A tyrosine sits on a loop of the target, beside a helix bearing a glutamate, an isoleucine and two threonines. These residues, with neighbouring loops that supply leucine and methionine, form the site addressed here on a thioredoxin-like fold domain-containing protein from unclassified Candidatus Bathyarchaeota.

The target sequence, possibly one domain of that protein: MIKIEYFHNPVCPYCPAAKRLLTKVIEGLNDIKLIDVNTYTEEGITRGTSLNLMAVPAIAINGVVKLTGWPFEAEDLLAYIDEAREK

The starting design, a 73-residue minibinder: GSKEDEAVRKALSIAYLVFAGNEEVQRLIREAESQGDAKIIARMLKEIIETNDLPERIKRVLLRHVRRVEEAA

The predicted pose of the binder on its target:
Amino acid sequence: MIKIEYFHNPVCPYCPAAKRLLTKVIEGLNDIKLIDVNTYTEEGITRGTSLNLMAVPAIAINGVVKLTGWPFEAEDLLAYIDEAREK
Amino acid sequence: GSKEDEAVRKALSIAYLVFAGNEEVQRLIREAESQGDAKIIARMLKEIIETNDLPERIKRVLLRHVRRVEEAA
Repeated sequence: MIKIEYFHNPVCPYCPAAKRLLTKVIEGLNDIKLIDVNTYTEEGITRGTSLNLMAVPAIAINGVVKLTGWPFEAEDLLAYIDEAREK
Repeated sequence: GSKEDEAVRKALSIAYLVFAGNEEVQRLIREAESQGDAKIIARMLKEIIETNDLPERIKRVLLRHVRRVEEAA
């Protein structure tokens, strides 16, 4: 089970596009646990700052930040997911 | 010292994250960071927080961290 944390907030203009891409990439995958982390919550701030995040959208896979900012590509997401499966 | 540096880093990290996607405010946070003086950074961050639209509980979290900078400076 691969844990993907998707960081966003309600005023982020690129976050809807990032979410659509992420959803499309993981569609049909059985080994993904997707967690929405809203940085406009105290919990989301705490998690984001513990990972030294300074931008949204952002993607962490198994607790490691792989992508920050927009745009990012489906190929990069797939590669990071495959990388996580090797463990 | 290192306690002051840690407090400044934390406050800036939260500010960048909370204001992610707001380019105008991001520029103001970068300007505050560039001052290099904890007291000046805290003052500039407080002004940014007070003059921009945020949910009250997020504003409170950010102000708490600014206060920690003031205490460490």

The binder meets the site with helices 1 and 4 and two loop residues. Each round makes one mutation in the best design so far, initially the starting design, and is judged against it. Every structure and change in binding described here is a prediction rather than a measurement.

## Round 1: P55G

What happens when a binder loop trades proline for glycine? With P55G, predicted affinity falls. Proline rests against target Y40, whereas the glycine variant cannot be placed reliably. Lost packing or a looser loop could be responsible.

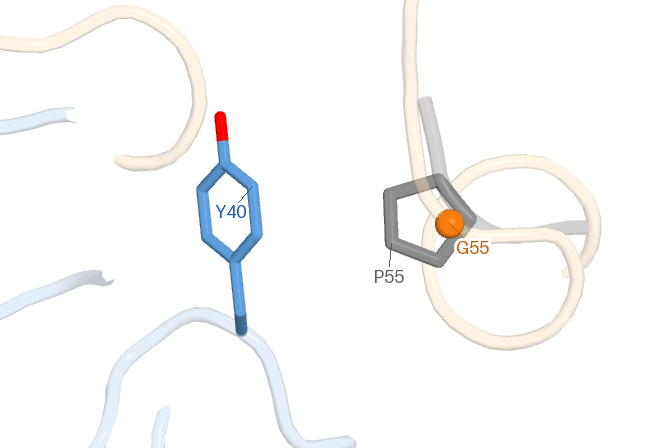
P55G beside target Y40, with the old side chain gray, the new residue orange and the target blue. Throughout, dashed lines are the polar contacts of just the one model drawn; the discussion ignores those that don't recur across predictions.

## Round 2: A20W

How does tryptophan fare at binder loop position 20? A20W is computed to be unfavorable. Alanine lies against target A55 and V56. With the much larger indole, the docking becomes uncertain, perhaps because space is limited.

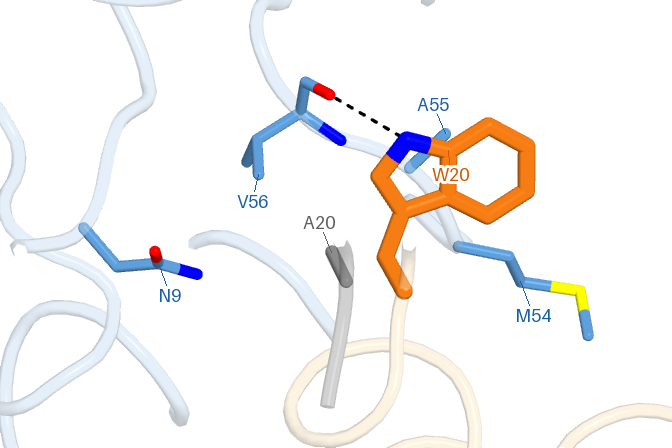
A20W with target N9, M54, A55 and V56.

## Round 3: A20L

What about leucine in the same place? The modelled interface deteriorates sharply with A20L. Alanine's fit against target A55 and V56 gives way to no dependable arrangement. Leucine is smaller than tryptophan yet costs more, so size alone is no explanation.

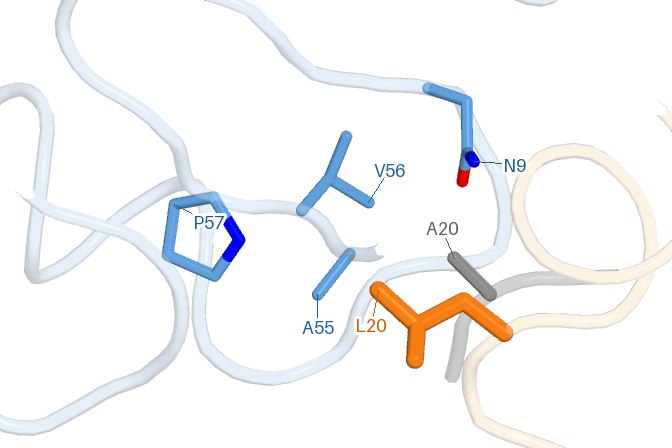
A20L with target N9, A55, V56 and P57.

## Round 4: A20I

And isoleucine? A20I reduces predicted binding. Where alanine meets target A55 and V56, branching close to the backbone may be awkward, though this complex is also too uncertain to show why.

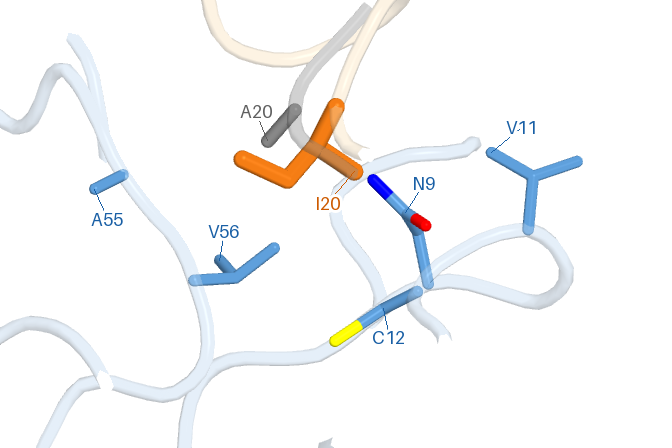
A20I among target N9, V11, C12, A55 and V56.

## Round 5: I58F

What does an aromatic ring do at position 58 of binder helix 4? Predicted affinity falls with I58F. Isoleucine nestles against target Y40, T41 and I45, while the variant has no clear placement. A broad, flat ring probably matches that surface less well.

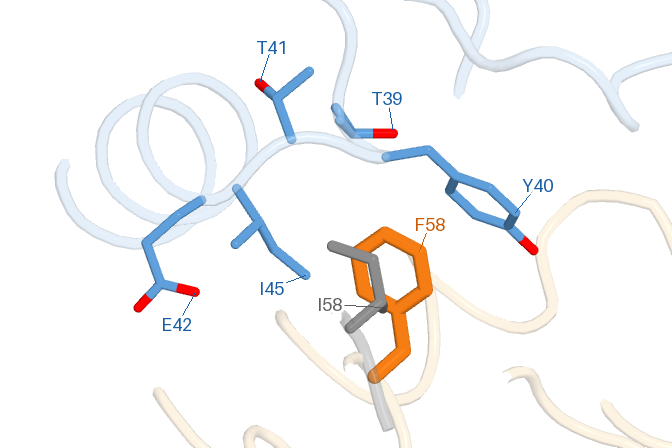
I58F with target T39, Y40, T41, E42 and I45.

## Round 6: R64F

What follows when phenylalanine replaces an arginine on the same helix? R64F is computed to be unfavorable. Arginine forms a salt bridge with target E42. Phenylalanine has no charge to offer and finds no lasting contact, which likely explains the loss.

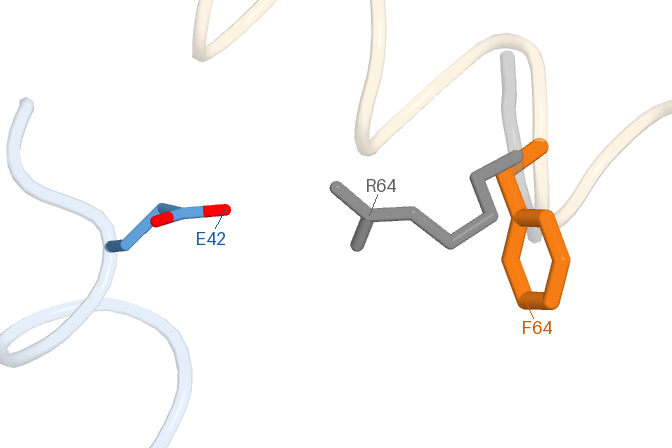
R64F beside target E42.

## Round 7: P55R

How does arginine compare with the binder's loop proline? P55R leaves predicted binding essentially unchanged. Arginine keeps the packing against target Y40 and adds a backbone hydrogen bond to it, but binder V18 loses its own. Binder L17 gains backbone hydrogen bonds to target N9 and T39, also without net benefit, and proline stays.

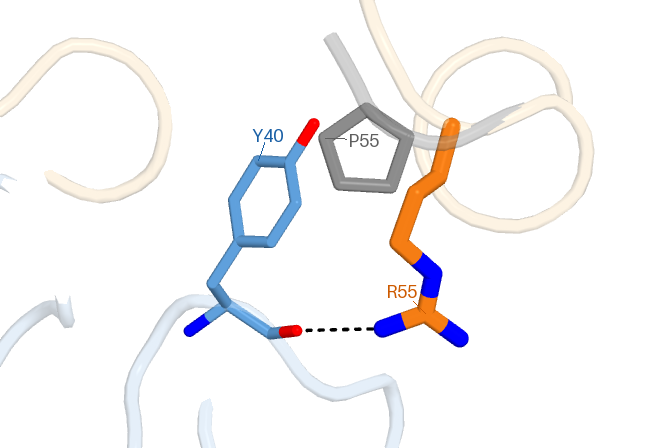
P55R beside target Y40.

## Round 8: H65Y

What does tyrosine do at position 65 of binder helix 4? With H65Y, the modelled interface deteriorates. Histidine has no consistent target partner, and tyrosine only grazes target T46. These contacts do not explain the decline.

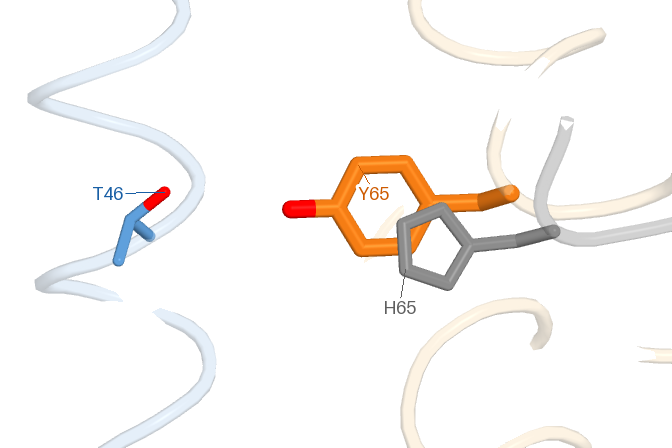
H65Y near target T46.

## Round 9: S13Y

How does binder helix 1 respond to tyrosine in place of serine? Predicted affinity falls steeply with S13Y. Serine lightly brushes target T49, L53 and M54, and the variant has no trustworthy docking. Light contact, it seems, need not mean room for a ring.

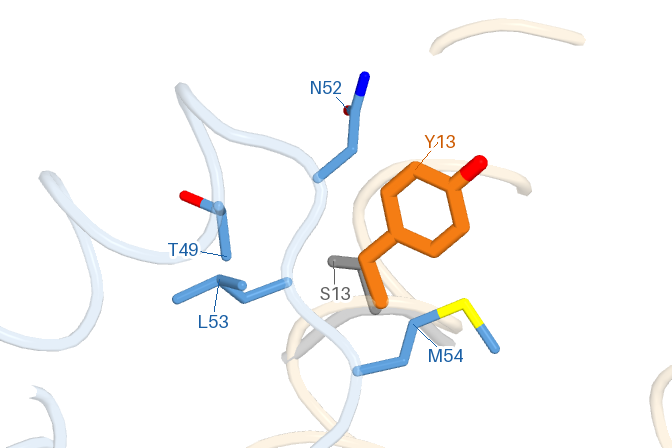
S13Y with target T49, N52, L53 and M54.

## Round 10: V18N

What if a valine on that helix becomes polar? V18N greatly reduces predicted binding. Valine presses against target Y40 and I45 and makes a backbone hydrogen bond to Y40. Asparagine leaves the complex poorly defined, plausibly because its amide is costly to bury against nonpolar surfaces.

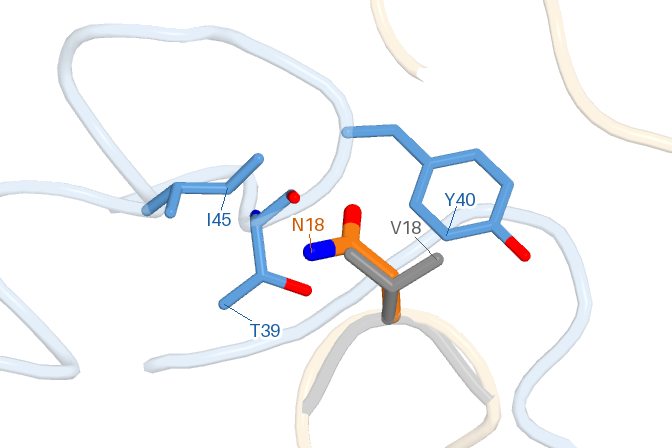
V18N laid onto the earlier design's pose, with target T39, Y40 and I45.

## Round 11: R57Y

What comes of tyrosine at position 57 of binder helix 4? Predicted affinity holds about level with R57Y. Arginine has no regular contact here, while tyrosine lies against target E42 and I45. Other contacts shift both ways, with binder I58 leaving target T41, for example, so the changes may cancel. The mutation is not kept.

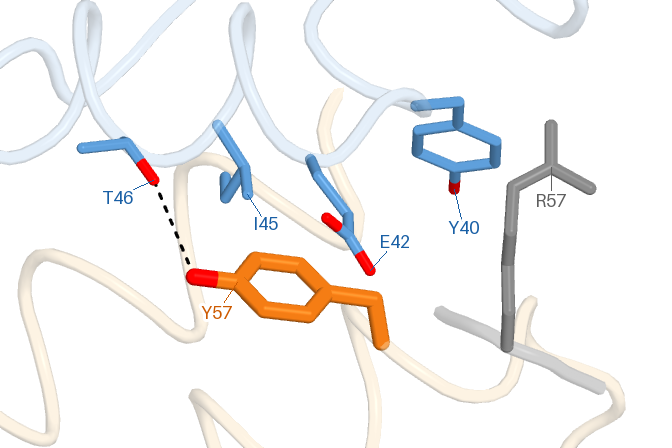
R57Y with target Y40, E42, I45 and T46.

## Round 12: V61F

And phenylalanine one turn further along? V61F is computed to be roughly neutral. Valine touches target E42, and the ring reaches target I45 as well. The position appears to tolerate bulk without rewarding it, and valine remains.

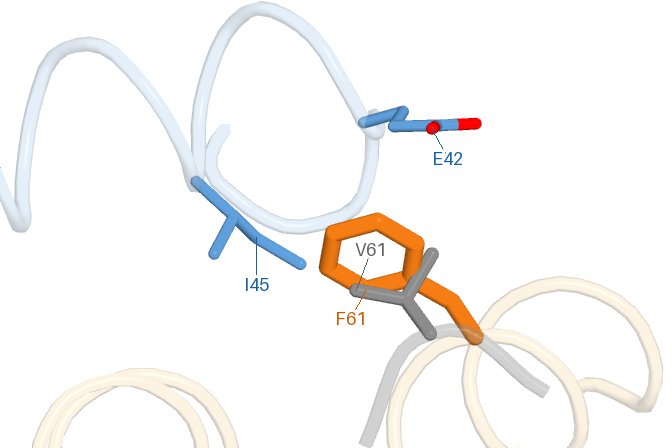
V61F with target E42 and I45.

## Round 13: L17E

What does a charge do at position 17 of binder helix 1? L17E is computed to be strongly unfavorable. Leucine sits among target T39, G48 and L53, whereas glutamate yields no convincing complex. A carboxylate there would probably shed water without finding a compensating charge.

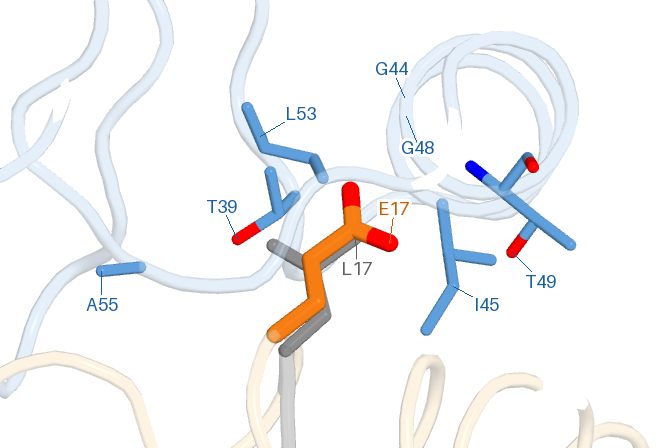
L17E among target T39, I45, G48, T49 and L53.

## Round 14: A20Y

How does tyrosine fare at binder loop position 20? Predicted binding is reduced by A20Y. Like alanine, tyrosine contacts target A55 and V56, and binder L17 even adds packing against target M54 and A55. The contacts leave this loss unexplained.

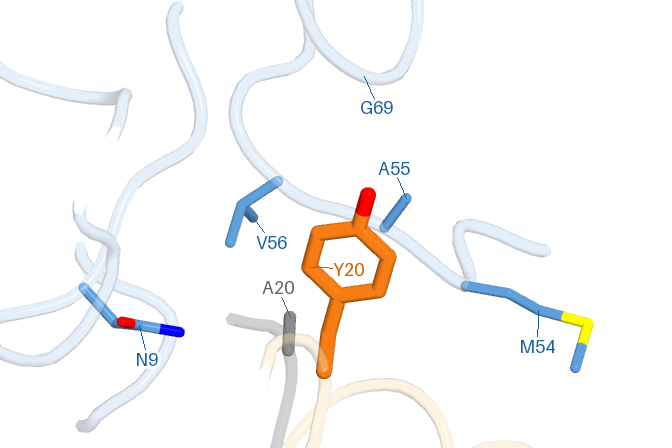
A20Y with target N9, M54, A55, V56 and G69.

## Round 15: I14A

What happens when an isoleucine on binder helix 1 shrinks to alanine? Predicted affinity rises sharply with I14A, making this the best design so far. Isoleucine bears on target I45 and T49, which alanine only skims. Meanwhile, binder S13 settles against target T49 and M54, and binder R9 hydrogen bonds to target N52. Removing bulk may let the helix seat more closely.

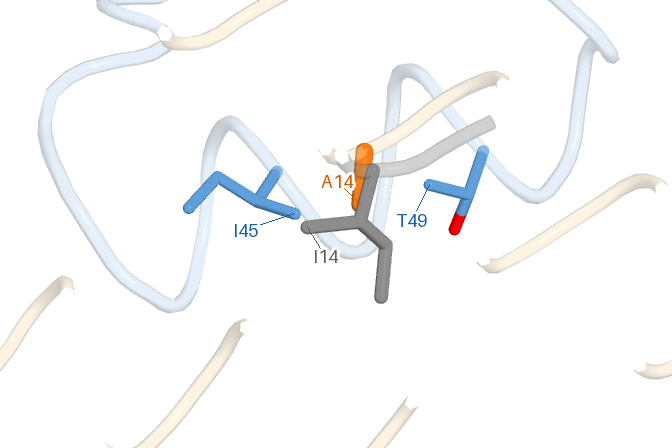
I14A with target I45 and T49.

## Round 16: H65Y

What does H65Y do now that the binder carries A14? The modelled interface improves, and the mutation is kept. Histidine now just reaches target I45 and T49, while tyrosine packs against both and hydrogen bonds to T49, although binder R9 loses its bond to target N52. Only I14A distinguishes this from round 8, suggesting that trimming isoleucine frees the surface tyrosine uses.

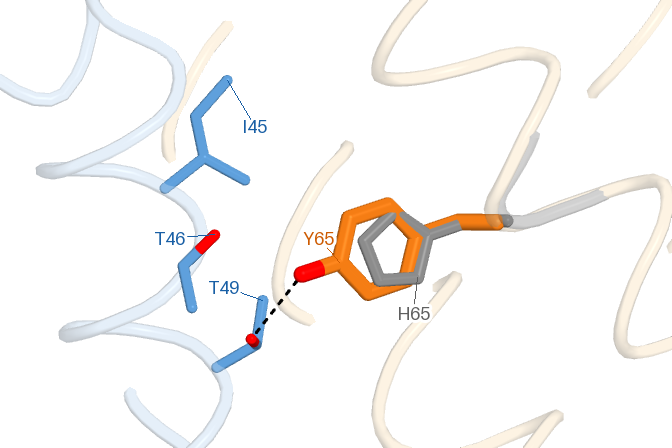
H65Y with target I45, T46 and T49.

## Round 17: L17F

How does phenylalanine compare with leucine at binder position 17? L17F improves predicted binding and is carried forward. The ring retains leucine's packing against target T39, G48 and L53 and extends to I45, T49 and A55. The backbone hydrogen bond to target N9 survives, while that to T39 goes. Fuller nonpolar packing probably outweighs the loss.

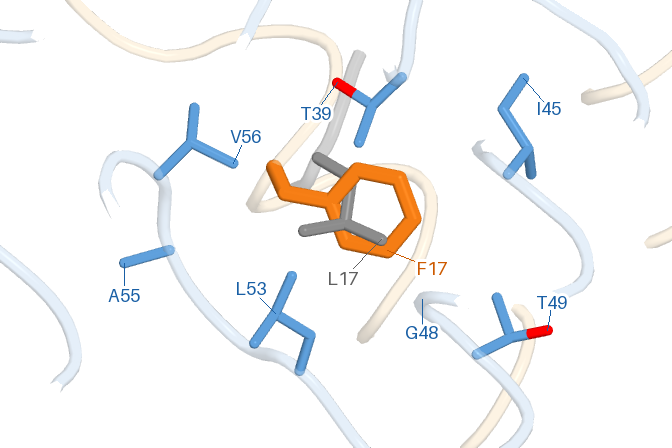
L17F among target T39, I45, G48, T49, L53 and A55.

## Round 18: Y16F

Does the hydroxyl of Y16 on binder helix 1 matter? With Y16F, predicted binding is about unchanged. Either ring leans on target M54, so the contact seems to need only the aromatic surface. Tyrosine stays.

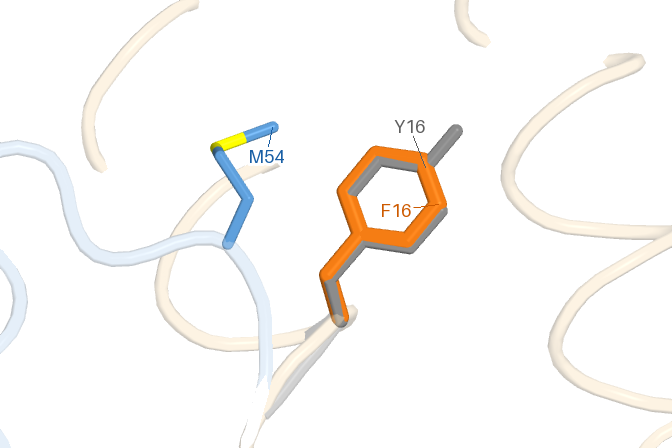
Y16F beside target M54.

## The design and its target

The best design overall is I14A+L17F+H65Y, with predicted binding greatly improved over the start.

Its sequence: GSKEDEAVRKALSAAYFVFAGNEEVQRLIREAESQGDAKIIARMLKEIIETNDLPERIKRVLLRYVRRVEEAA

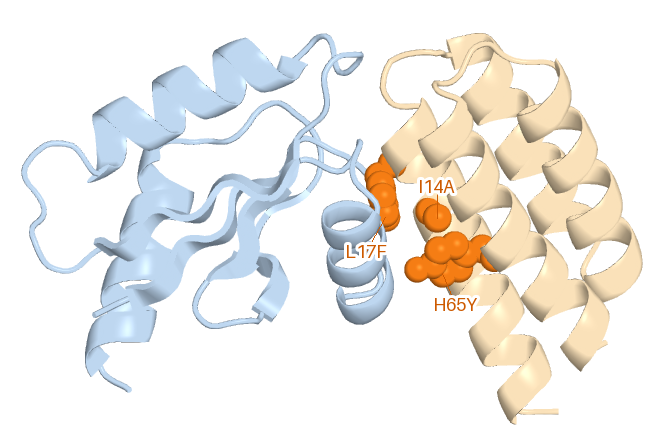
The whole complex, with the target pale blue, the binder pale orange and the side chains changed by I14A+L17F+H65Y as orange spheres.

What does this target want from a binder? The predictions favor a nonpolar core on binder helix 1, with F17 spanning target T39, I45, G48, T49, L53 and A55, V18 against target Y40 and I45, and an aromatic residue at 16 on target M54. Beside these, they favor small residues: alanine at 14 and serine at 13, which in the final model hydrogen bonds to the backbone of target L53.

On binder helix 4, they favor aliphatic I58 against target Y40, T41 and I45, positively charged R64 opposite target E42, and Y65 on target I45 and T49, the last only once position 14 has been trimmed. Binder positions 57 and 61 accept the rings tried without gain, and loop position 55 works with proline or arginine, both of which meet target Y40.

The predictions argue against glutamate at binder position 17, asparagine at 18, glycine at 55, tyrosine at 13 and phenylalanine at 58 or 64. At position 20, they prefer alanine to every larger residue tried.